# Nanobody mutations at the surface of RQC P-site tRNA stabilizing factor

The nanobody covers a surface of RQC P-site tRNA stabilizing factor where strands bearing tyrosines, valines and glutamates lie beside helices and a basic loop. All structures and outcomes here are computed predictions, not laboratory measurements.

Target sequence: MRLDKFMKVARLSKRRTVAKEALEAGRVLRAGHTLKPGYQVKSGDELEIHYARRIVTVRVLAVPERPGVRTDPATLYEVIAERAEDDLPPL

Starting nanobody: QVQLQESGGGLVQPGGSLRLSCAASGSVSGIQNWGWYRQAPGKQREQVATIFGSGRTEYADSVKGRFTISRDNAKNTVYLQMNSLKPEDTAVYYCNAIIIDGDLDVGHSWGQGTQVTVSS

Here is the predicted structure of the unmutated complex.
């Protein structure tokens, strides 16, 4: 599955076009390298995602070939690290 | 928006048990890491237990074997069963979740806290 589609299916991004824009802006990395929208996502991939205020690292647990009607996004990845971009304390 | 509401805290004797509940409401589909932290007076807030979206669990070393986290997806509730309670477990216990719901932002949701006091 393409990474831009995976990000939409997993609700890491609201829309596929938004995922493409984030990827083209270099906001998603694997092992320190920026990824393109067409990257083929694999189980075990560790993706560093630069959100507006947070940097989140996820481990991909499953990549659905045909996202079913009842795919629970919570089962597709696991958040393994998270930090504030400006390192603010928790609320 | 996700709101978390804790319940089940109270006063208990050493060796006793309590069960904490944390009910989530609002846009619950974005909940990822869901669990419990605690803070004793004058100490830093520390992780107690976490349940991941996968069902995997993690515990602080100080509570392993005594505390069990579980979730009921039908009720959007996470539980902390606390057994063999010790005076050092006395703290305010906070429910916390990491929320990722596709807005290109990540948030924490925190409950208000529930007091657990272990004292003779």
């Amino acid at each position: 599955m393409r990474l831009d589609k995976f990000m939409k299916v997993a609700r890491l991004s609201k829309r596929r076009t938004v995922a493409k824009e984030a990827l083209e802006a270099g906001r998603v990395l694997r092992a320190g390298h920026t990824l393109k929208p067409g990257y083929q996502v694999k189980s075990g991939d560790e993706l560093e995602i630069h959100y507006a205020r947070r940097i989140v690292t996820v481990r991909v647990l499953a990549v659905p070939e045909r996202p079913g009607v009842r795919t629970d996004p919570a089962t597709l990845y696991e958040v393994i690290a998270e930090r504030a971009e400006d390192d603010l304390p928790p609320l | 928006q996700v709101q978390l509401q804790e319940s089940g805290g109270g006063l208990v004797q050493p060796g006793g048990s309590l069960r904490l509940s944390c009910a989530a409401s609002g846009s619950v589909s974005g909940i990822q890491n869901w669990g419990w932290y605690r803070q004793a007076p004058g100490k830093q807030r520390e992780q107690v237990a976490t349940i991941f979206g996968s069902g995997r669990t993690e515990y602080a070393d100080s509570v392993k074997g005594r505390f069990t986290i579980s979730r009921d997806n039908a009720k959007n509730t996470v539980y902390l069963q606390m057994n063999s309670l010790k005076p050092e477990d006395t703290a305010v216990y906070y429910c916390n979740a990491i929320i990722i719901d596709g807005d290109l932002d990540v948030g924490h949701s925190w409950g208000q806290g529930t007091q657990v006091t272990v004292s003779s």

Numbering is sequential along each chain and follows no antibody scheme. Each variant is made from, and compared with, the parent, meaning the best design so far. All mutations are in the binder.

## Phe52 to Leu, Gly102 to Ser, Asp105 to Glu

Phe52 in CDR2 rests against target Glu78. In CDR3, Gly102 makes backbone hydrogen bonds with target Arg11 and Lys14, while Asp105 grazes target Tyr51 and Arg53. The variant's predicted affinity sinks below the parent's. No reliable pose emerges, and the loss cannot be assigned to any one mutation.

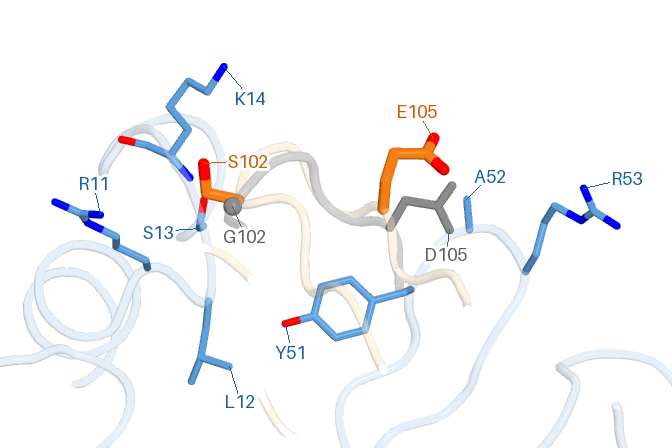
Gly102 to Ser and Asp105 to Glu, with old side chains gray, new ones orange, and target residues, including Arg11, Lys14 and Tyr51, blue. In every panel, a dashed line is a polar contact in that particular model; the text goes by what most predictions agree on, which may be fewer bonds.

## Phe52 to Ser

Here Phe52, which lies against target Glu78, changes alone. Once serine is in place, the modelled interaction is undermined. The binder's placement is uncertain, but a small polar side chain probably cannot cover the glutamate as the ring does.

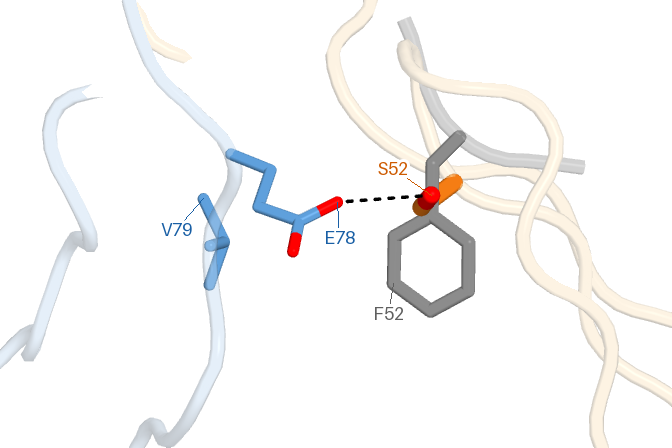
Phe52 to Ser beside target Glu78 and Val79.

## Asn33 to Gln, Ile100 to Tyr

Asn33 in CDR1 hydrogen-bonds to the backbone of target Val79, and Ile100 in CDR3 packs against target Leu12. Together, the mutations greatly decrease predicted affinity and leave no dependable pose. Both enlarge a side chain, so either could disturb a close fit.

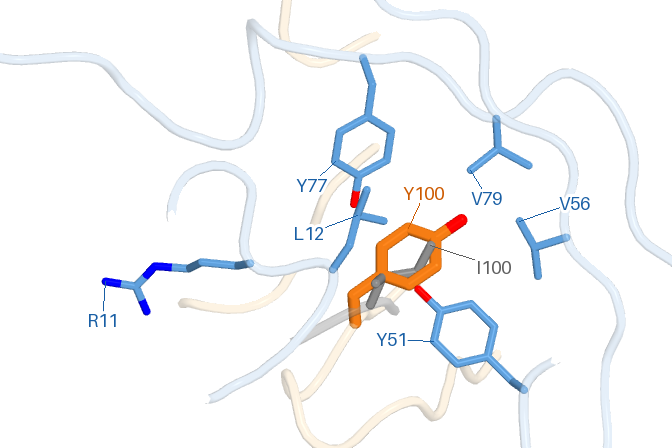
Ile100 to Tyr near target Leu12, Tyr51 and Tyr77.

## Leu104 to Phe

Leu104 in CDR3 contacts target Val18 and Tyr51. With phenylalanine, the nanobody is expected to bind about as well as the parent, which is kept. The ring also reaches target Met7, Ser13 and Ala22, and the residue's backbone hydrogen-bonds to that of target Ala52. The site seems to accept either hydrophobe, though the contacts do not explain why wider packing brings no gain.

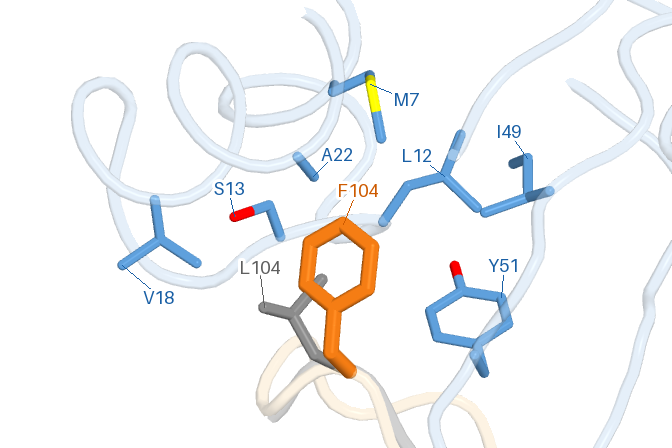
Leu104 to Phe among target Met7, Val18, Ala22 and Tyr51.

## Asp103 to Ile, Leu104 to Phe, Val106 to Phe

In CDR3, Asp103 forms a salt bridge with target Lys14, Leu104 meets target Val18 and Tyr51, and Val106 sits on target Tyr51, Arg54 and Val56. Predicted recognition is better in this variant, which becomes the parent.

Ile103 only brushes target Val18, and Phe104 lies against target Arg27. Phe106 keeps the valine's partners and adds target Glu82, while binder Ile98 gains packing with target Val79. Fuller coverage of the strands by Phe106 is a plausible cause, but no variant isolates it.

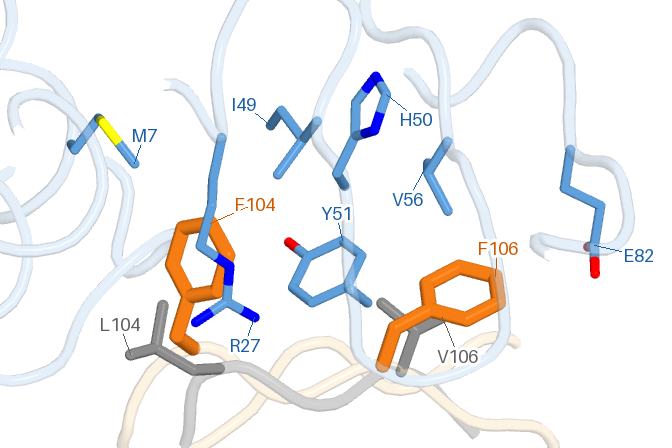
Val106 to Phe and Leu104 to Phe with target Arg27, Tyr51, Val56 and Glu82.

## Val28 to Ile, Asp101 to Pro, Phe104 to Asp

Binder Val28 in CDR1 and Asp101 in CDR3 have no stable target contact, whereas Phe104 leans on target Arg27. The variant's computed affinity falls below the parent's. Ile28 still lacks a steady partner, Pro101 skims target Lys14, and Asp104 forms a salt bridge with target Arg27. That charge pair may not repay the lost hydrophobic packing, or proline may strain the loop.

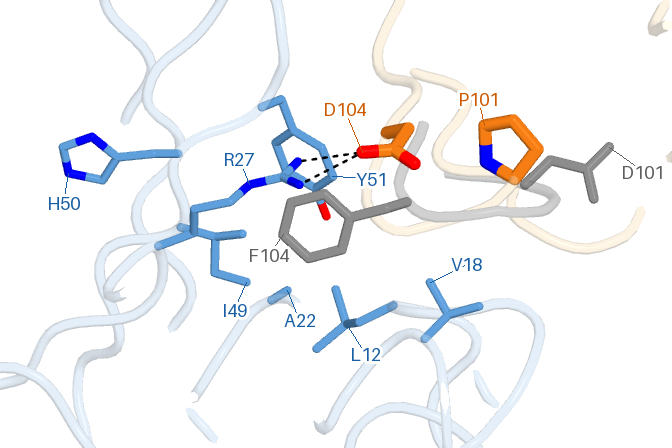
Phe104 to Asp and Asp101 to Pro with target Leu12, Arg27 and Tyr51.

## Gln32 to Phe

Gln32 in CDR1 packs against target Ala74 and Tyr77 and hydrogen-bonds to the latter. Once phenylalanine replaces it, the predicted interaction is severely weakened. No trustworthy pose results. The rigid ring cannot supply a side-chain hydrogen bond and may fit poorly where a flexible chain lay.

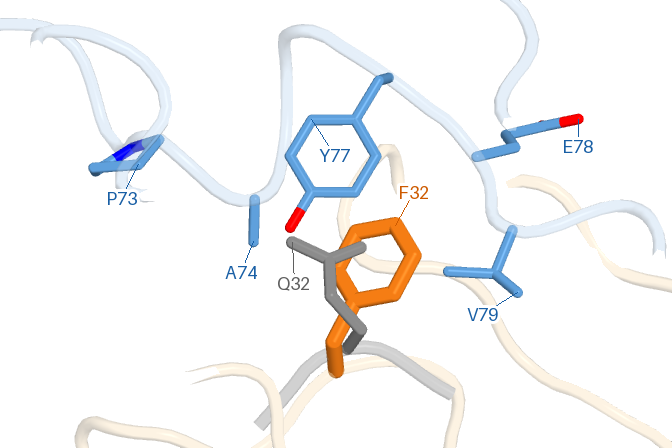
Gln32 to Phe beside target Ala74, Tyr77 and Val79.

## Asp101 to Gly, Ile103 to Asp

Asp101 has no lasting target partner, and Ile103 just reaches target Val18. The paired change increases predicted affinity, and both mutations are carried forward. Gly101 lightly touches target Arg11 and Leu12, and the restored Asp103 grazes target Lys14. Such faint contacts do not explain the gain. Glycine may let CDR3 relax, or aspartate at 103 may suit the target's basic loop.

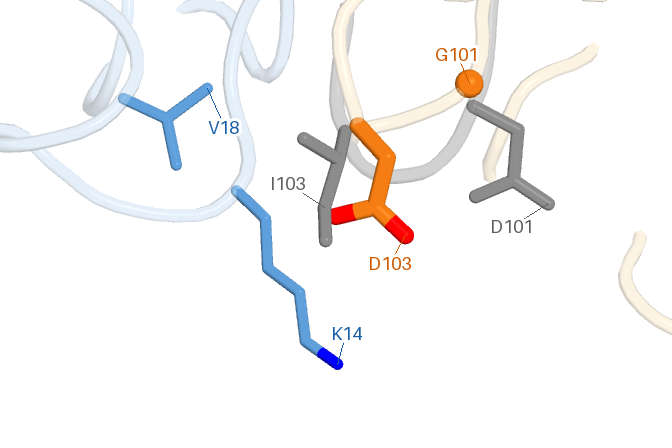
Ile103 to Asp and Asp101 to Gly with target Lys14 and Val18.

## Ile31 to Val, Phe52 to Trp, Arg56 to His

Ile31 in CDR1 makes no consistent contact. In CDR2, Phe52 covers target Glu78 and Arg56 forms a salt bridge with it. These mutations are predicted to make the nanobody bind far worse, and its position is unresolved. Histidine, shorter and mostly neutral, probably loses the salt bridge, although tryptophan's bulk could also contribute.

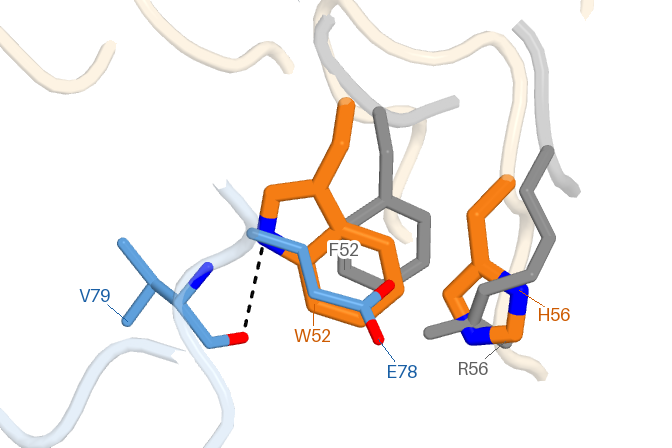
Phe52 to Trp and Arg56 to His beside target Glu78 and Val79.

## Arg56 to Ser, Phe106 to Met

Arg56 pairs with target Glu78, and Phe106 spans target Tyr51, Arg54, Val56 and Glu82. In this variant, modelled recognition is much poorer. There is no reliable structure to inspect, and losing the charge, the ring or both could be responsible.

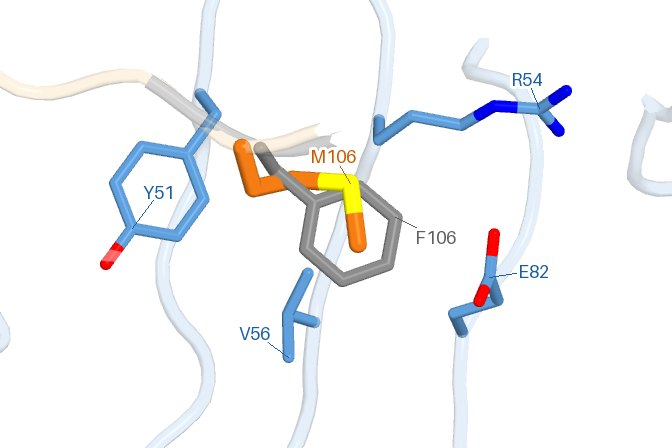
Phe106 to Met with target Tyr51, Arg54, Val56 and Glu82.

## Ser54 to Gln, Asp105 to Tyr, Phe106 to Ser

Ser54 in CDR2 skirts target Leu61, Ala74, Thr75 and Glu78. Asp105 brushes target Tyr51, part of the patch under Phe106. The variant's expected affinity drops far below the parent's.

Gln54 packs against target Leu61 and Thr75 and hydrogen-bonds to the threonine's backbone, while Tyr105 remains peripheral. Ser106 retains only target Tyr51, and binder Ile98 loses its packing with target Val79. The reduced coverage of the strands probably outweighs the glutamine's new contacts.

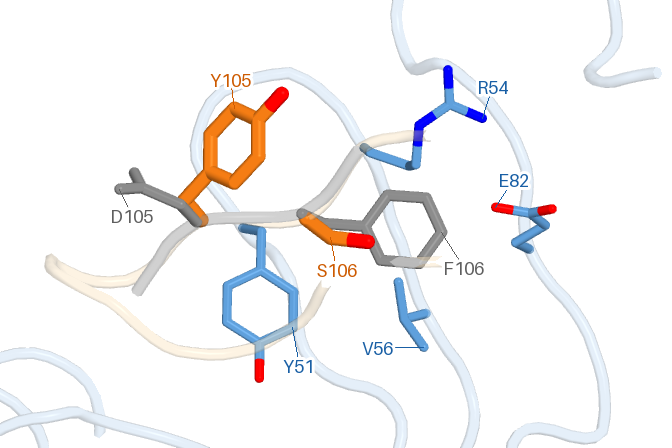
Phe106 to Ser and Asp105 to Tyr with target Tyr51, Arg54, Val56 and Glu82.

## Ser54 to Asp

Ser54, in light contact with target Glu78 and its surroundings, now changes alone. With aspartate there, the computed interaction is badly undermined. The pose is uncertain, but repulsion from target Glu78 is a likely cause.

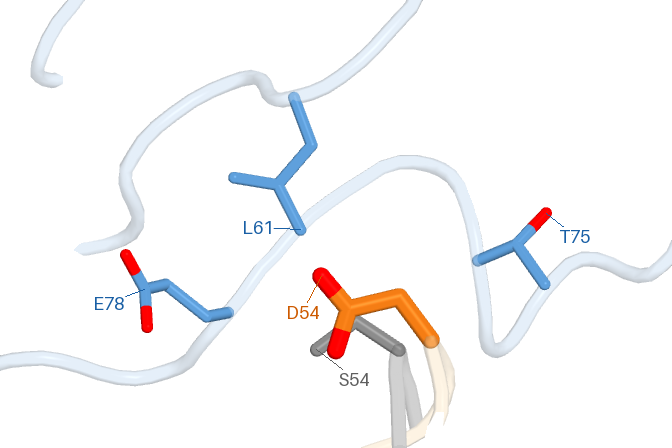
Ser54 to Asp near target Leu61, Thr75 and Glu78.

## Arg56 to Gln, Asp105 to Glu, Phe106 to Asp

Arg56 bridges to target Glu78, Asp105 grazes target Tyr51, and Phe106 covers the patch from target Tyr51 to Glu82. The combined change sharply decreases predicted affinity, with no convincing pose. Glutamine lacks the charge for a salt bridge, and Asp106 would put an acid near target Glu82, so either could account for the loss.

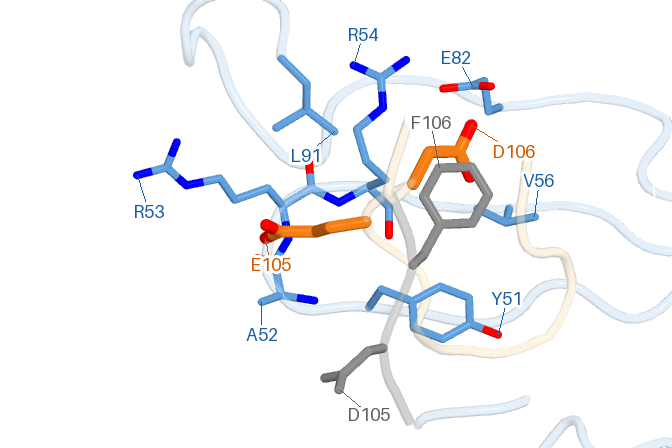
Phe106 to Asp and Asp105 to Glu, laid onto the parent's pose, with target Tyr51, Arg54, Val56 and Glu82.

## Gly101 to Phe

Gly101 makes only glancing contact with target Arg11 and Leu12. Phenylalanine is predicted to make the nanobody bind worse. The ring scarcely reaches target Leu12, although binder Asp103 gains a salt bridge with target Lys14. A bulky residue here may restrict the loop while burying little surface.

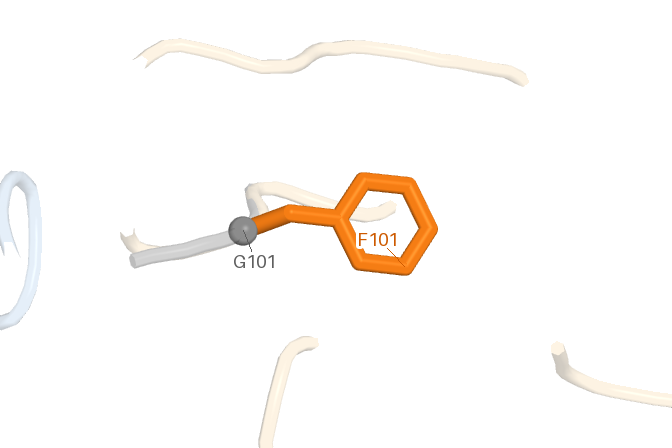
Gly101 to Phe, with no target residue close enough to be drawn.

## Gln32 to Arg

In the current parent, Gln32 lies against target Tyr77 and hydrogen-bonds to it. Predicted recognition is far better in the arginine variant, which becomes the parent. Arg32 keeps both interactions and also packs against target Ala74. Its long, flexible chain and polar tip probably combine packing with hydrogen bonding well, though this modest change in contacts does not fully explain so large a gain.

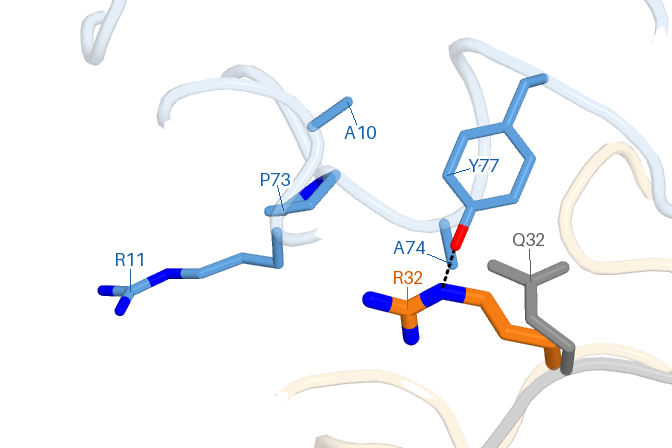
Gln32 to Arg with target Pro73, Ala74 and Tyr77.

## Asp103 to Leu

In this parent, Asp103 packs against target Arg15 and Val18, forming a salt bridge with the arginine and a hydrogen bond to its backbone. Once leucine is introduced, the modelled interaction is weakened.

Leu103 contacts target Met7, Ser13 and Val18 and makes a backbone hydrogen bond with target Leu12. However, binder Gly102 loses its bond to target Lys14, and binder Phe104 loses target Met7 and Ala22. Leucine appears to give up the charge pair and compete with Phe104 for the same surface.

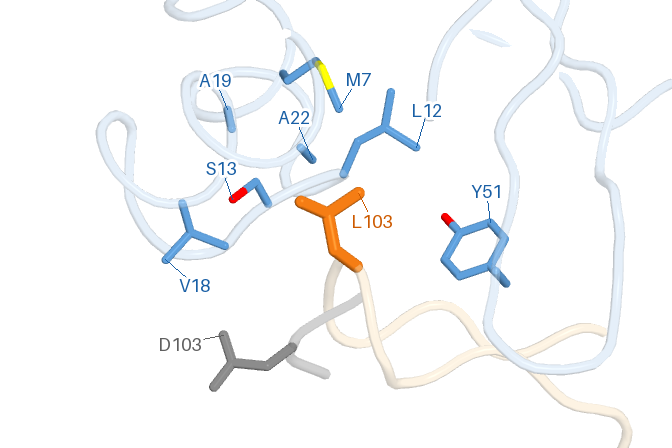
Asp103 to Leu, with the parent laid onto the variant's pose, near target Met7, Leu12, Ser13 and Val18.

## The resulting design and what the target favors

The best design carries Gln32 to Arg, Asp101 to Gly, Leu104 to Phe and Val106 to Phe. Its interface is modelled with confidence, and it is predicted to bind far better than the starting nanobody.

Final sequence: QVQLQESGGGLVQPGGSLRLSCAASGSVSGIRNWGWYRQAPGKQREQVATIFGSGRTEYADSVKGRFTISRDNAKNTVYLQMNSLKPEDTAVYYCNAIIIGGDFDFGHSWGQGTQVTVSS

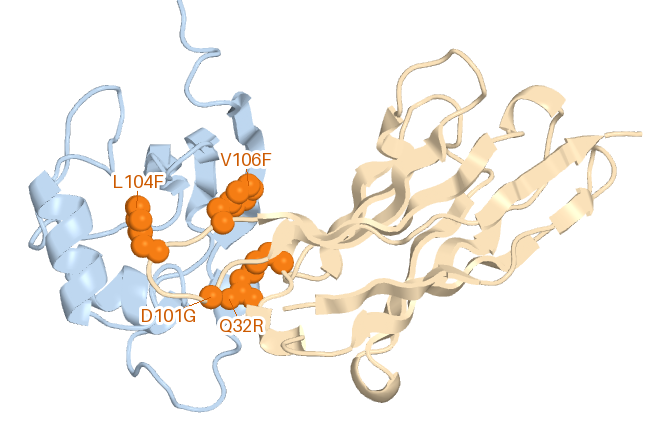
The final complex, with the target pale blue, the binder pale orange, and side chains that differ from the start as orange spheres.

Along the target strand from Tyr77 to Val79, the predictions favor a long hydrogen-bond donor at binder position 32, with arginine giving the clearest single gain. They also favor binder Phe52 and Arg56 around target Glu78, and an aromatic Phe106 over target Tyr51 and Val56, although the evidence for positions 56 and 106 comes from combined mutations. Binder Asn33 and His108 supply further hydrogen bonds, and Ile98 and Ile100 add hydrophobic packing.

Near the target's basic loop, the favored CDR3 has glycines at 101 and 102, aspartate at 103 and a sizeable hydrophobe at 104. The predictions argue against phenylalanine at binder position 32 or 101, serine at 52, aspartate at 54 and leucine at 103, and probably against small polar or acidic residues at 106.